# Remodelling a minibinder against an HK97 gp10 family phage protein

The starting design is an 88-residue minibinder with a short strand and four helices, and its target is an HK97 gp10 family phage protein. All structures and binding effects described here are computed, not measured.

Target: MANKISIDDLAKTIESEVRNWTKDVVDDIDDIKKDITKNGVKRLRGSSPKRTGDYAKNWTSQKLKNGDQVIYQKSPTYRLTHVLEKGHAKRKGGRVAPKVHIAPVEEELVSNYISRVEKRLSQ

Starting binder: NPNPNAAIVLPDYSKEIKVLEKAPKGGAKIAKAARSKRKYGRSKKGERKVLRNFIKLVRKKYGNSKSKIARKVAARLIRFYRKAIRAL

In silico complex, binder last:
Amino acid sequence: MANKISIDDLAKTIESEVRNWTKDVVDDIDDIKKDITKNGVKRLRGSSPKRTGDYAKNWTSQKLKNGDQVIYQKSPTYRLTHVLEKGHAKRKGGRVAPKVHIAPVEEELVSNYISRVEKRLSQ
Amino acid sequence: NPNPNAAIVLPDYSKEIKVLEKAPKGGAKIAKAARSKRKYGRSKKGERKVLRNFIKLVRKKYGNSKSKIARKVAARLIRFYRKAIRAL
Repeated sequence: MANKISIDDLAKTIESEVRNWTKDVVDDIDDIKKDITKNGVKRLRGSSPKRTGDYAKNWTSQKLKNGDQVIYQKSPTYRLTHVLEKGHAKRKGGRVAPKVHIAPVEEELVSNYISRVEKRLSQ
Repeated sequence: NPNPNAAIVLPDYSKEIKVLEKAPKGGAKIAKAARSKRKYGRSKKGERKVLRNFIKLVRKKYGNSKSKIARKVAARLIRFYRKAIRAL
């Protein structure tokens, strides 16, 4: 018999398949986050200015309670991030030029993350 | 800001994805209503039409979402229902 499923049985089957798929996708995206984060920390250590003491070594990561994965600078060198990346004109008449080291890493990581998530959602 | 030190953020999408877990209840309610009211009949053709109308509902609700991920999630749900329709 080609049609063995009632519509009630079909609804139960769809519920089970959706639940299994969403669990698998969420788990796979968590793995994607971990992989991209590990690569991102390593790349930021390589791209960071080296003459600022321990700054380049102080990149780390954590998963926030809302599920977001973040890459950040440890205390106390996190205070240097903005002025290094953006430069500043705090001294009278002078300006310290930007030492861009985050933006290109961020662009590539976020693009790769979205691309891998979208690819996984299509499977 | 809960983490002022964050330089790069990879947003979690589990909430958008888990919205799909509730969509099958909508399909089950539509199917139950169709049987009790005889709206689409009890033939396989009538049952397929009920599920196609649910696909239209999913498209209306999520098809114009500004979130590309939400649109991809909706497309995956539609694939589940289309596979199920072919099995009827």

The binder's strand pairs with a target strand, through backbone hydrogen bonds from binder Ala7 and Ile8 to target Ile71 and from binder Leu10 to target Gln69. Its Ile8 and Leu10 side chains also reach the neighbouring target helices. The binder's first helix runs along target Ile14 to Val26, while its fourth covers a largely hydrophobic surface that includes target Leu10, Ile14, Val18, Trp21 and Leu121.

Every mutation is in the binder. Each candidate is made from, and compared with, the best design so far, which we call the baseline.

## 1. Tyr81Phe

Tyr81Phe gives no predicted change from the baseline. Either ring rests against target Ile14 from the fourth helix, so the hydroxyl appears dispensable. The baseline keeps tyrosine.

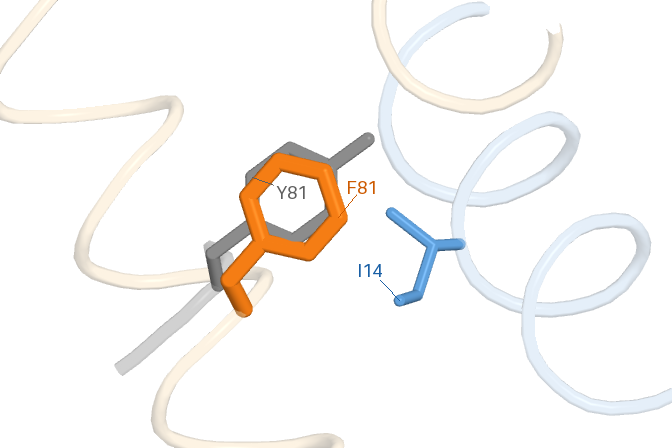
Tyr81Phe beside target Ile14, with the old side chain in gray, the new one in orange and the target in blue. Throughout, dashed lines are the polar contacts of just the one model drawn; the text follows the consensus of the predictions, so the two can differ.

## 2. Arg79Lys

After Arg79Lys, modelled binding remains comparable. The fourth-helix arginine donates a hydrogen bond to the backbone of target Ser122, whereas the shorter lysine finds no lasting partner. Either that bond is worth little, or a new salt bridge from binder Lys25 to target Glu15 compensates. The mutation is not kept.

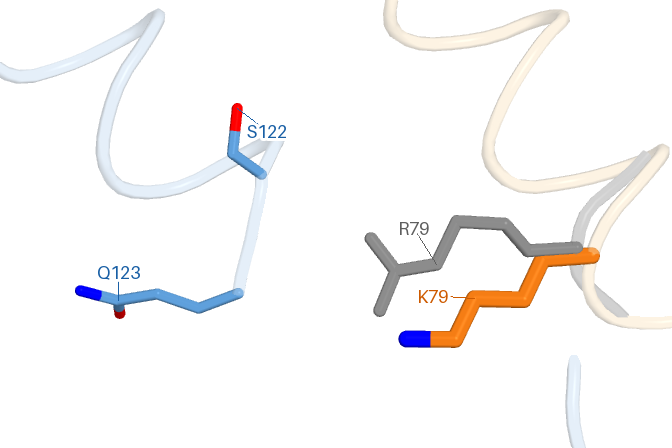
Arg79Lys with target Ser122 and Gln123.

## 3. Leu77Phe

The expected effect of Leu77Phe on affinity is strongly beneficial. Leucine, in the fourth helix, only grazes target Val18, but phenylalanine settles against both Val18 and Trp21 of the target. The larger ring plausibly fills hydrophobic space that leucine leaves open. This candidate becomes the baseline.

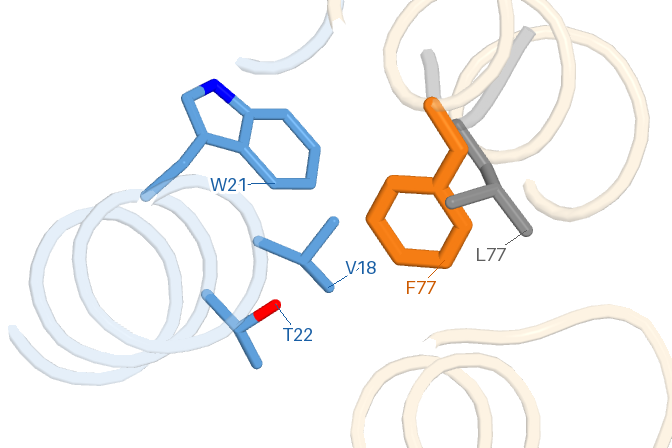
Leu77Phe with target Val18, Trp21 and Thr22.

## 4. Lys18Glu and Lys49Leu

The variant with Lys18Glu and Lys49Leu is predicted to bind more strongly. The local contacts do not explain why: position 18, in the first helix, touches target Val26 before and after, and position 49, in the third, has no stable partner in either form. Elsewhere, binder Arg79 gains a hydrogen bond to the backbone of target Ser122. Neither mutation can be credited alone, and both are carried forward.

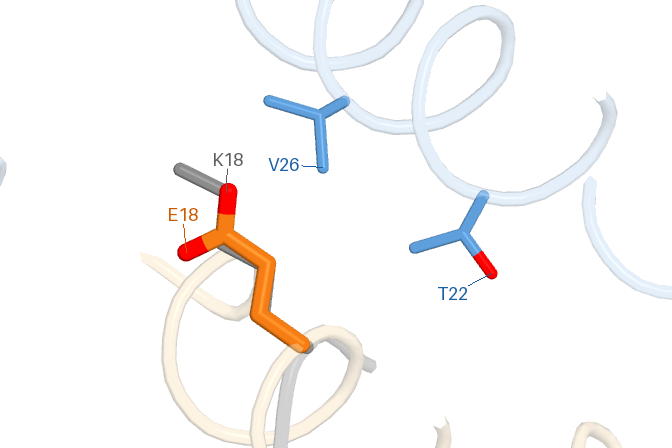
Lys18Glu with target Thr22 and Val26.

## 5. Asp12Trp

With Asp12Trp, computed binding deteriorates sharply. The aspartate, in the loop after the strand, forms a salt bridge with target Lys33. Tryptophan keeps the backbone hydrogen bond to target Asp68 and reaches target Val26 and Ile29, but gives up the charge pair. Binder Ser14 and Glu18 also lose target Val26, suggesting that the indole crowds the first helix. The baseline stands.

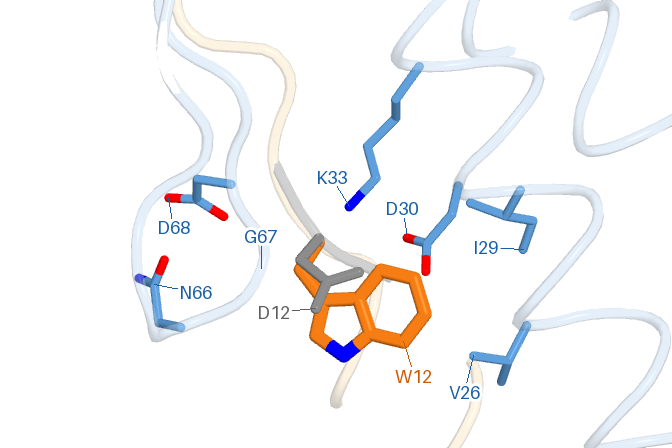
Asp12Trp among target residues including Val26, Ile29, Lys33 and Asp68.

## 6. Ala7Asn, Asp12His and Arg76Val

If the binder acquires Ala7Asn, Asp12His and Arg76Val, the complex is expected to be much less stable. On the strand, asparagine gains a hydrogen bond to the backbone of target Gln73 but loses alanine's contact with target Ile102. Histidine trades the salt bridge to target Lys33 for a hydrogen bond. In the fourth helix, valine keeps target Trp21 but lets go of target Gln123. Any of these losses could matter, and all three mutations are dropped.

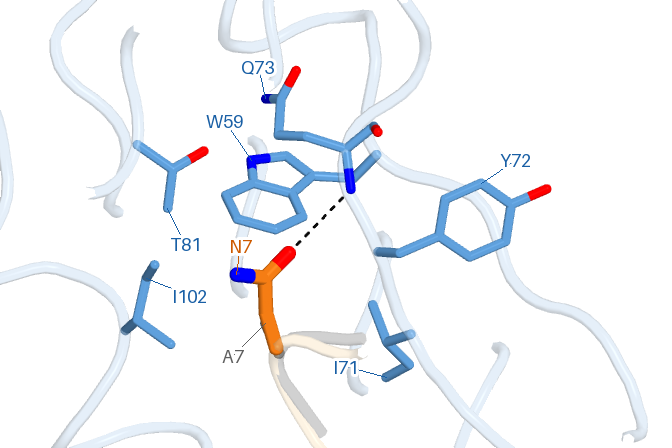
Ala7Asn among target residues including Trp59, Ile71, Gln73 and Ile102.

## 7. Ile17Met and Val73Ala

Ile17Met with Val73Ala is a large predicted regression. In the first helix, methionine lies against target Trp21, Thr22, Val25, Val26 and Leu121, a surface that isoleucine only skims. In the fourth, alanine retains target Trp21 but loses target Leu121. The binder also moves on the target, so the cause is hard to place. Neither mutation is kept.

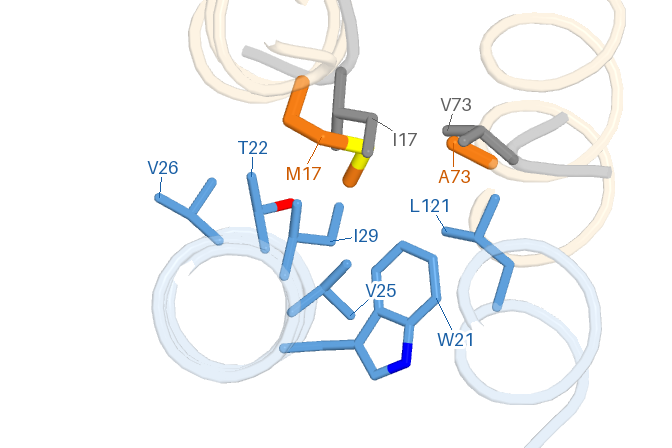
Ile17Met and Val73Ala with target Trp21, Thr22, Val25, Val26, Ile29 and Leu121.

## 8. Ile17Met and Ala28Lys

After Ile17Met and Ala28Lys, modelled binding deteriorates severely. Methionine engages target Val25 and Val26, and the second-helix lysine turns a glancing contact with target Glu15 into a salt bridge. Both look attractive locally, yet binder Ser14 and Glu18 lose target Val26, and binder Leu51 loses target Ile14. The pair is discarded.

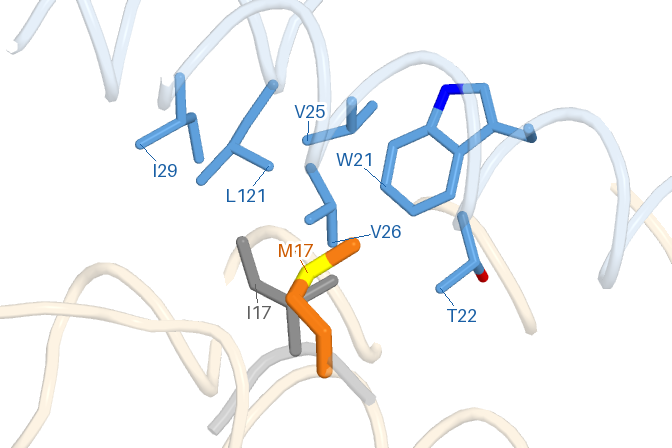
Ile17Met with target Trp21, Thr22, Val25, Val26, Ile29 and Leu121.

## 9. Ile17Met

The expected effect of Ile17Met alone on affinity is strongly detrimental. Methionine makes fuller contact than isoleucine with target Trp21, Thr22, Val25 and Val26, but binder Ser14 and Glu18 again come away from target Val26. In this setting, the longer, more flexible side chain may gain its contacts at its neighbours' expense. The baseline is unchanged.

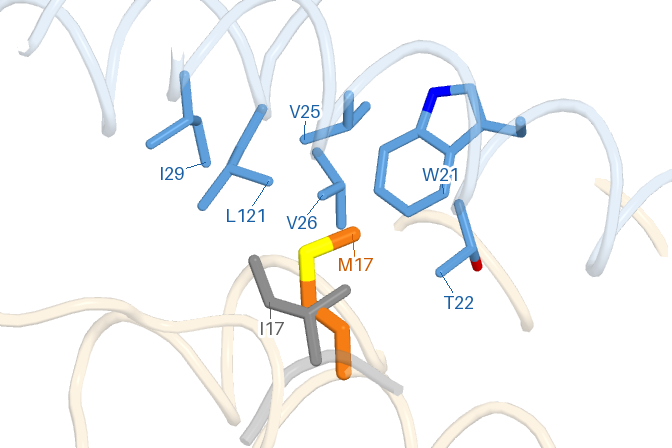
Ile17Met near target residues including Trp21, Thr22, Val25 and Val26.

## 10. Lys15Glu, Ile69Leu and Val73Ala

With Lys15Glu, Ile69Leu and Val73Ala, computed binding falls far below the baseline. Beforehand, binder Lys15 in the first helix brushes target Lys65 and Asn66, while binder Ile69 and Val73 in the fourth both bear on target Leu121. Disturbing that hydrophobic pair may be costly, but the variant cannot be placed reliably, so its contacts are unknown. It is set aside.

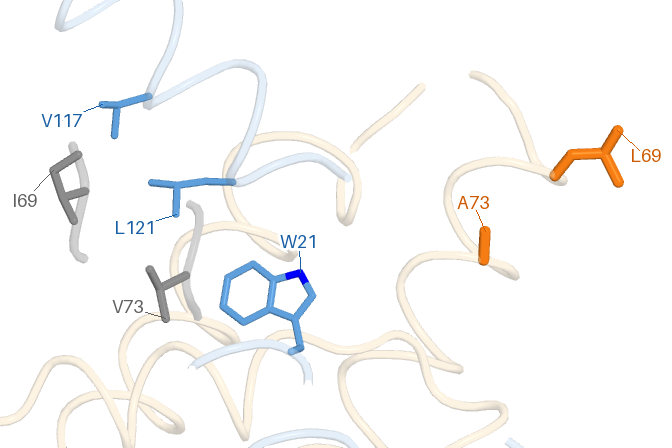
Ile69Leu and Val73Ala, laid onto the baseline's pose, with target Trp21, Val117 and Leu121.

## 11. Phe80Gly

The Phe80Gly variant is predicted to bind far less strongly. The fourth-helix ring covers target Glu17, Val18 and Trp21, whereas glycine makes only a faint contact with target Ile14, and the binder shifts. Lost hydrophobic burial and glycine's poor helix propensity probably both contribute. Phenylalanine stays.

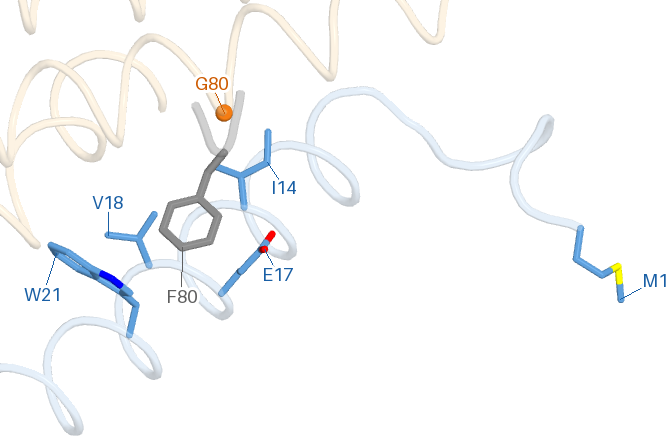
Phe80Gly among target residues including Ile14, Glu17, Val18 and Trp21.

## 12. Ile69Leu

If the binder acquires Ile69Leu alone, the modelled complex is much less stable. Isoleucine sits against target Leu121, while leucine only skirts target Val117 and Leu121. Distant contacts with target Ile7 and Leu10 go too. Since the two residues are isomers, shape seems to matter here more than size. The mutation is rejected.

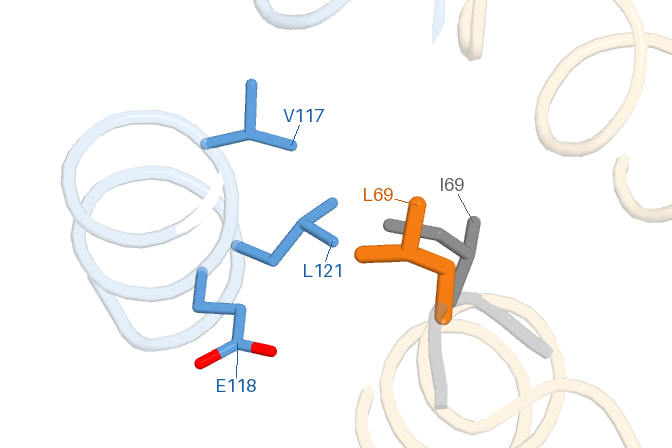
Ile69Leu with target Val117, Glu118 and Leu121.

## 13. Pro4Phe, Ile17Met and Arg42Met

Together, Pro4Phe, Ile17Met and Arg42Met give a predicted improvement on the baseline. In the loop before the strand, proline has no settled partner, but phenylalanine lies on target Leu64, Val70 and Tyr72, a sheet surface well suited to an aromatic ring. Binder Met17 meets target Thr22 and Val25. At loop position 42, methionine gives up arginine's contact with target Ile7 and its salt bridge to target Asp8.

The binder also repositions, and its Leu10 gains target Lys33, Thr37 and Val110. The new aromatic contact is a tempting explanation, but no candidate isolates it. Ile17Met is harmful alone, so it is either outweighed here or better accommodated. All three mutations enter the baseline.

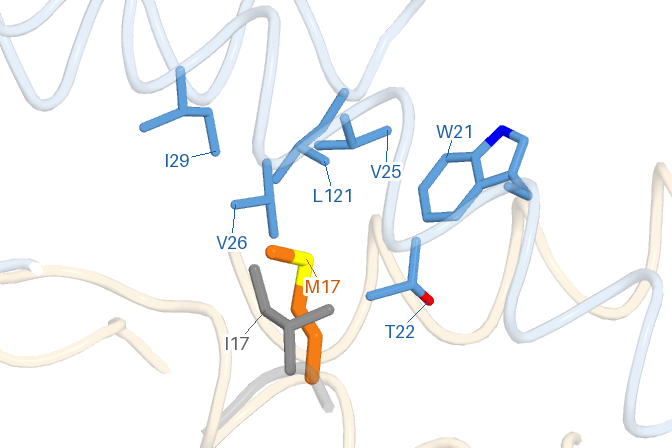
Ile17Met among target residues including Trp21, Thr22, Val25 and Leu121.

## 14. Met17Val and Lys45Arg

After Met17Val and Lys45Arg, modelled binding deteriorates sharply. Valine keeps target Thr22 but exchanges target Val25 for Val26. In the third helix, arginine preserves lysine's salt bridge to target Glu118 without its close packing. Binder Glu21 also loses its hydrogen bond and packing with target Thr22, hinting that the first helix sits less well. The two effects cannot be separated, and neither mutation is kept.

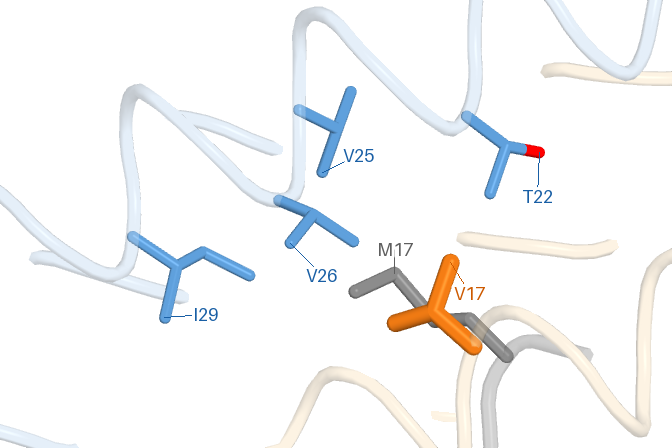
Met17Val with target Thr22, Val25, Val26 and Ile29.

## 15. Asn1Leu and Asp12Gln

No appreciable effect on affinity is expected from Asn1Leu with Asp12Gln. The terminal residue hardly reaches target Leu64 in either form. Glutamine loses the salt bridge to target Lys33, but replaces a like-charge approach to target Asp30 with a hydrogen bond and keeps the backbone bond to target Asp68. Those changes may roughly cancel. The baseline stays as it is.

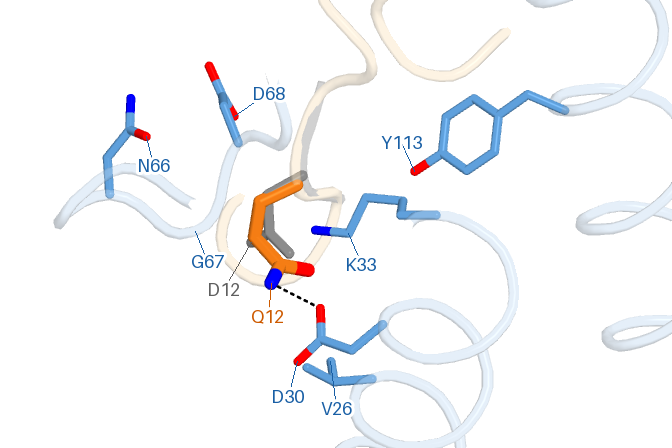
Asp12Gln among target residues including Asp30, Lys33, Gly67 and Asp68.

## 16. Leu57Ile

The Leu57Ile variant is predicted to bind about as strongly as the baseline. This third-helix position moves from target Glu17 and Val18 to target Trp21, while binder Tyr62 loses its hold on target Glu17. The surface appears to accept either aliphatic shape. Leucine is retained.

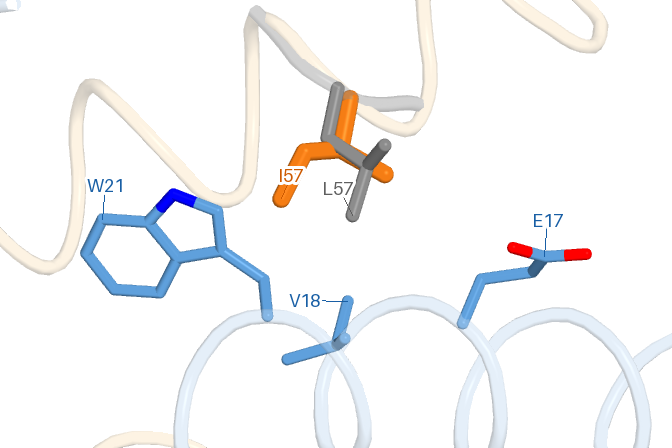
Leu57Ile with target Glu17, Val18 and Trp21.

## 17. Ile8Arg and Tyr40Phe

With Ile8Arg and Tyr40Phe, computed binding deteriorates greatly. Isoleucine pairs its backbone with target Ile71 and nestles among target Ile102, Val105 and Glu106. Arginine keeps only a marginal contact with the last of these, probably because a long, charged side chain fits this mostly nonpolar site poorly. At loop position 40, phenylalanine lacks the hydroxyl that bonds to target Glu106, and the ring disengages too. The binder shifts and its Ala6 and Ala7 lose packing contacts. Neither mutation can be blamed alone, and both are dropped.

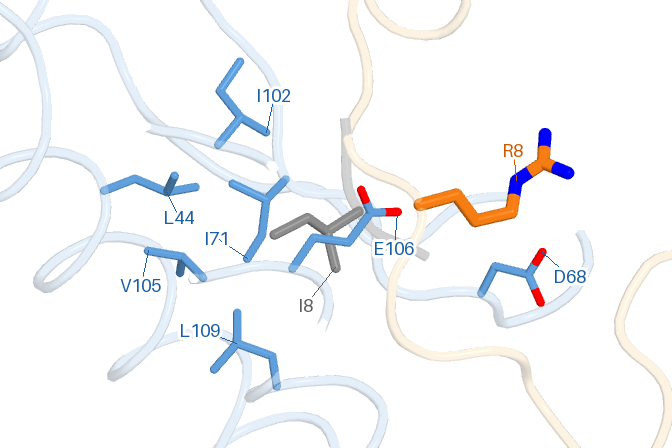
Ile8Arg among target residues including Ile71, Ile102, Val105 and Glu106.

## The resulting design and what the target wants

The best design is candidate 13, which carries Pro4Phe, Ile17Met, Lys18Glu, Arg42Met, Lys49Leu and Leu77Phe. It is predicted to bind far better than the starting design, and its interface is modelled with confidence.

Final binder: NPNFNAAIVLPDYSKEMEVLEKAPKGGAKIAKAARSKRKYGMSKKGERLVLRNFIKLVRKKYGNSKSKIARKVAARFIRFYRKAIRAL

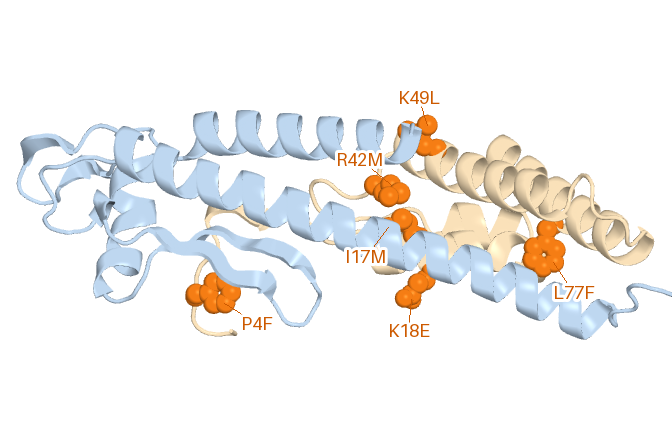
The final complex, with the target in pale blue, the binder in pale orange and the side chains that differ from the start as orange spheres.

The strand pairing survives from the start, but the helices sit differently. The binder's third helix now covers much of the surface first held by its fourth. Binder Phe77 has moved to target Ala11, Ile14 and Glu15, and binder Ile69 and Phe80 are no longer among the interface residues, so the lessons at those positions belong to the earlier arrangement.

The predictions favor a binder strand paired with target Gln69 to Ile71, with a small residue at binder position 7 and branched hydrophobic ones at 8 and 10. In the best model, binder Phe4 covers the target's sheet and binder Tyr40 bonds to target Glu106, though neither is tested alone. Binder position 12 appears to suit aspartate or glutamine, which can engage target Lys33 or Asp30.

Along the target's helices, the predictions favor broad hydrophobic cover, supplied by binder Met17, Leu49, Val50, Phe54, Leu57, Val58, Tyr62, Val73 and Phe77. Complementary charges border it, with binder Glu21, Lys25, Lys45 and Lys61 meeting target Arg19, Glu15, Glu118 and Glu17, respectively. The predictions argue against tryptophan at binder position 12, against stripping an aromatic ring from target Val18 and Trp21 and, less certainly, against a charge at binder position 8. Even conservative hydrophobic swaps can be costly, so the favored side chain is one that fills its site while leaving the rest of the interface well seated.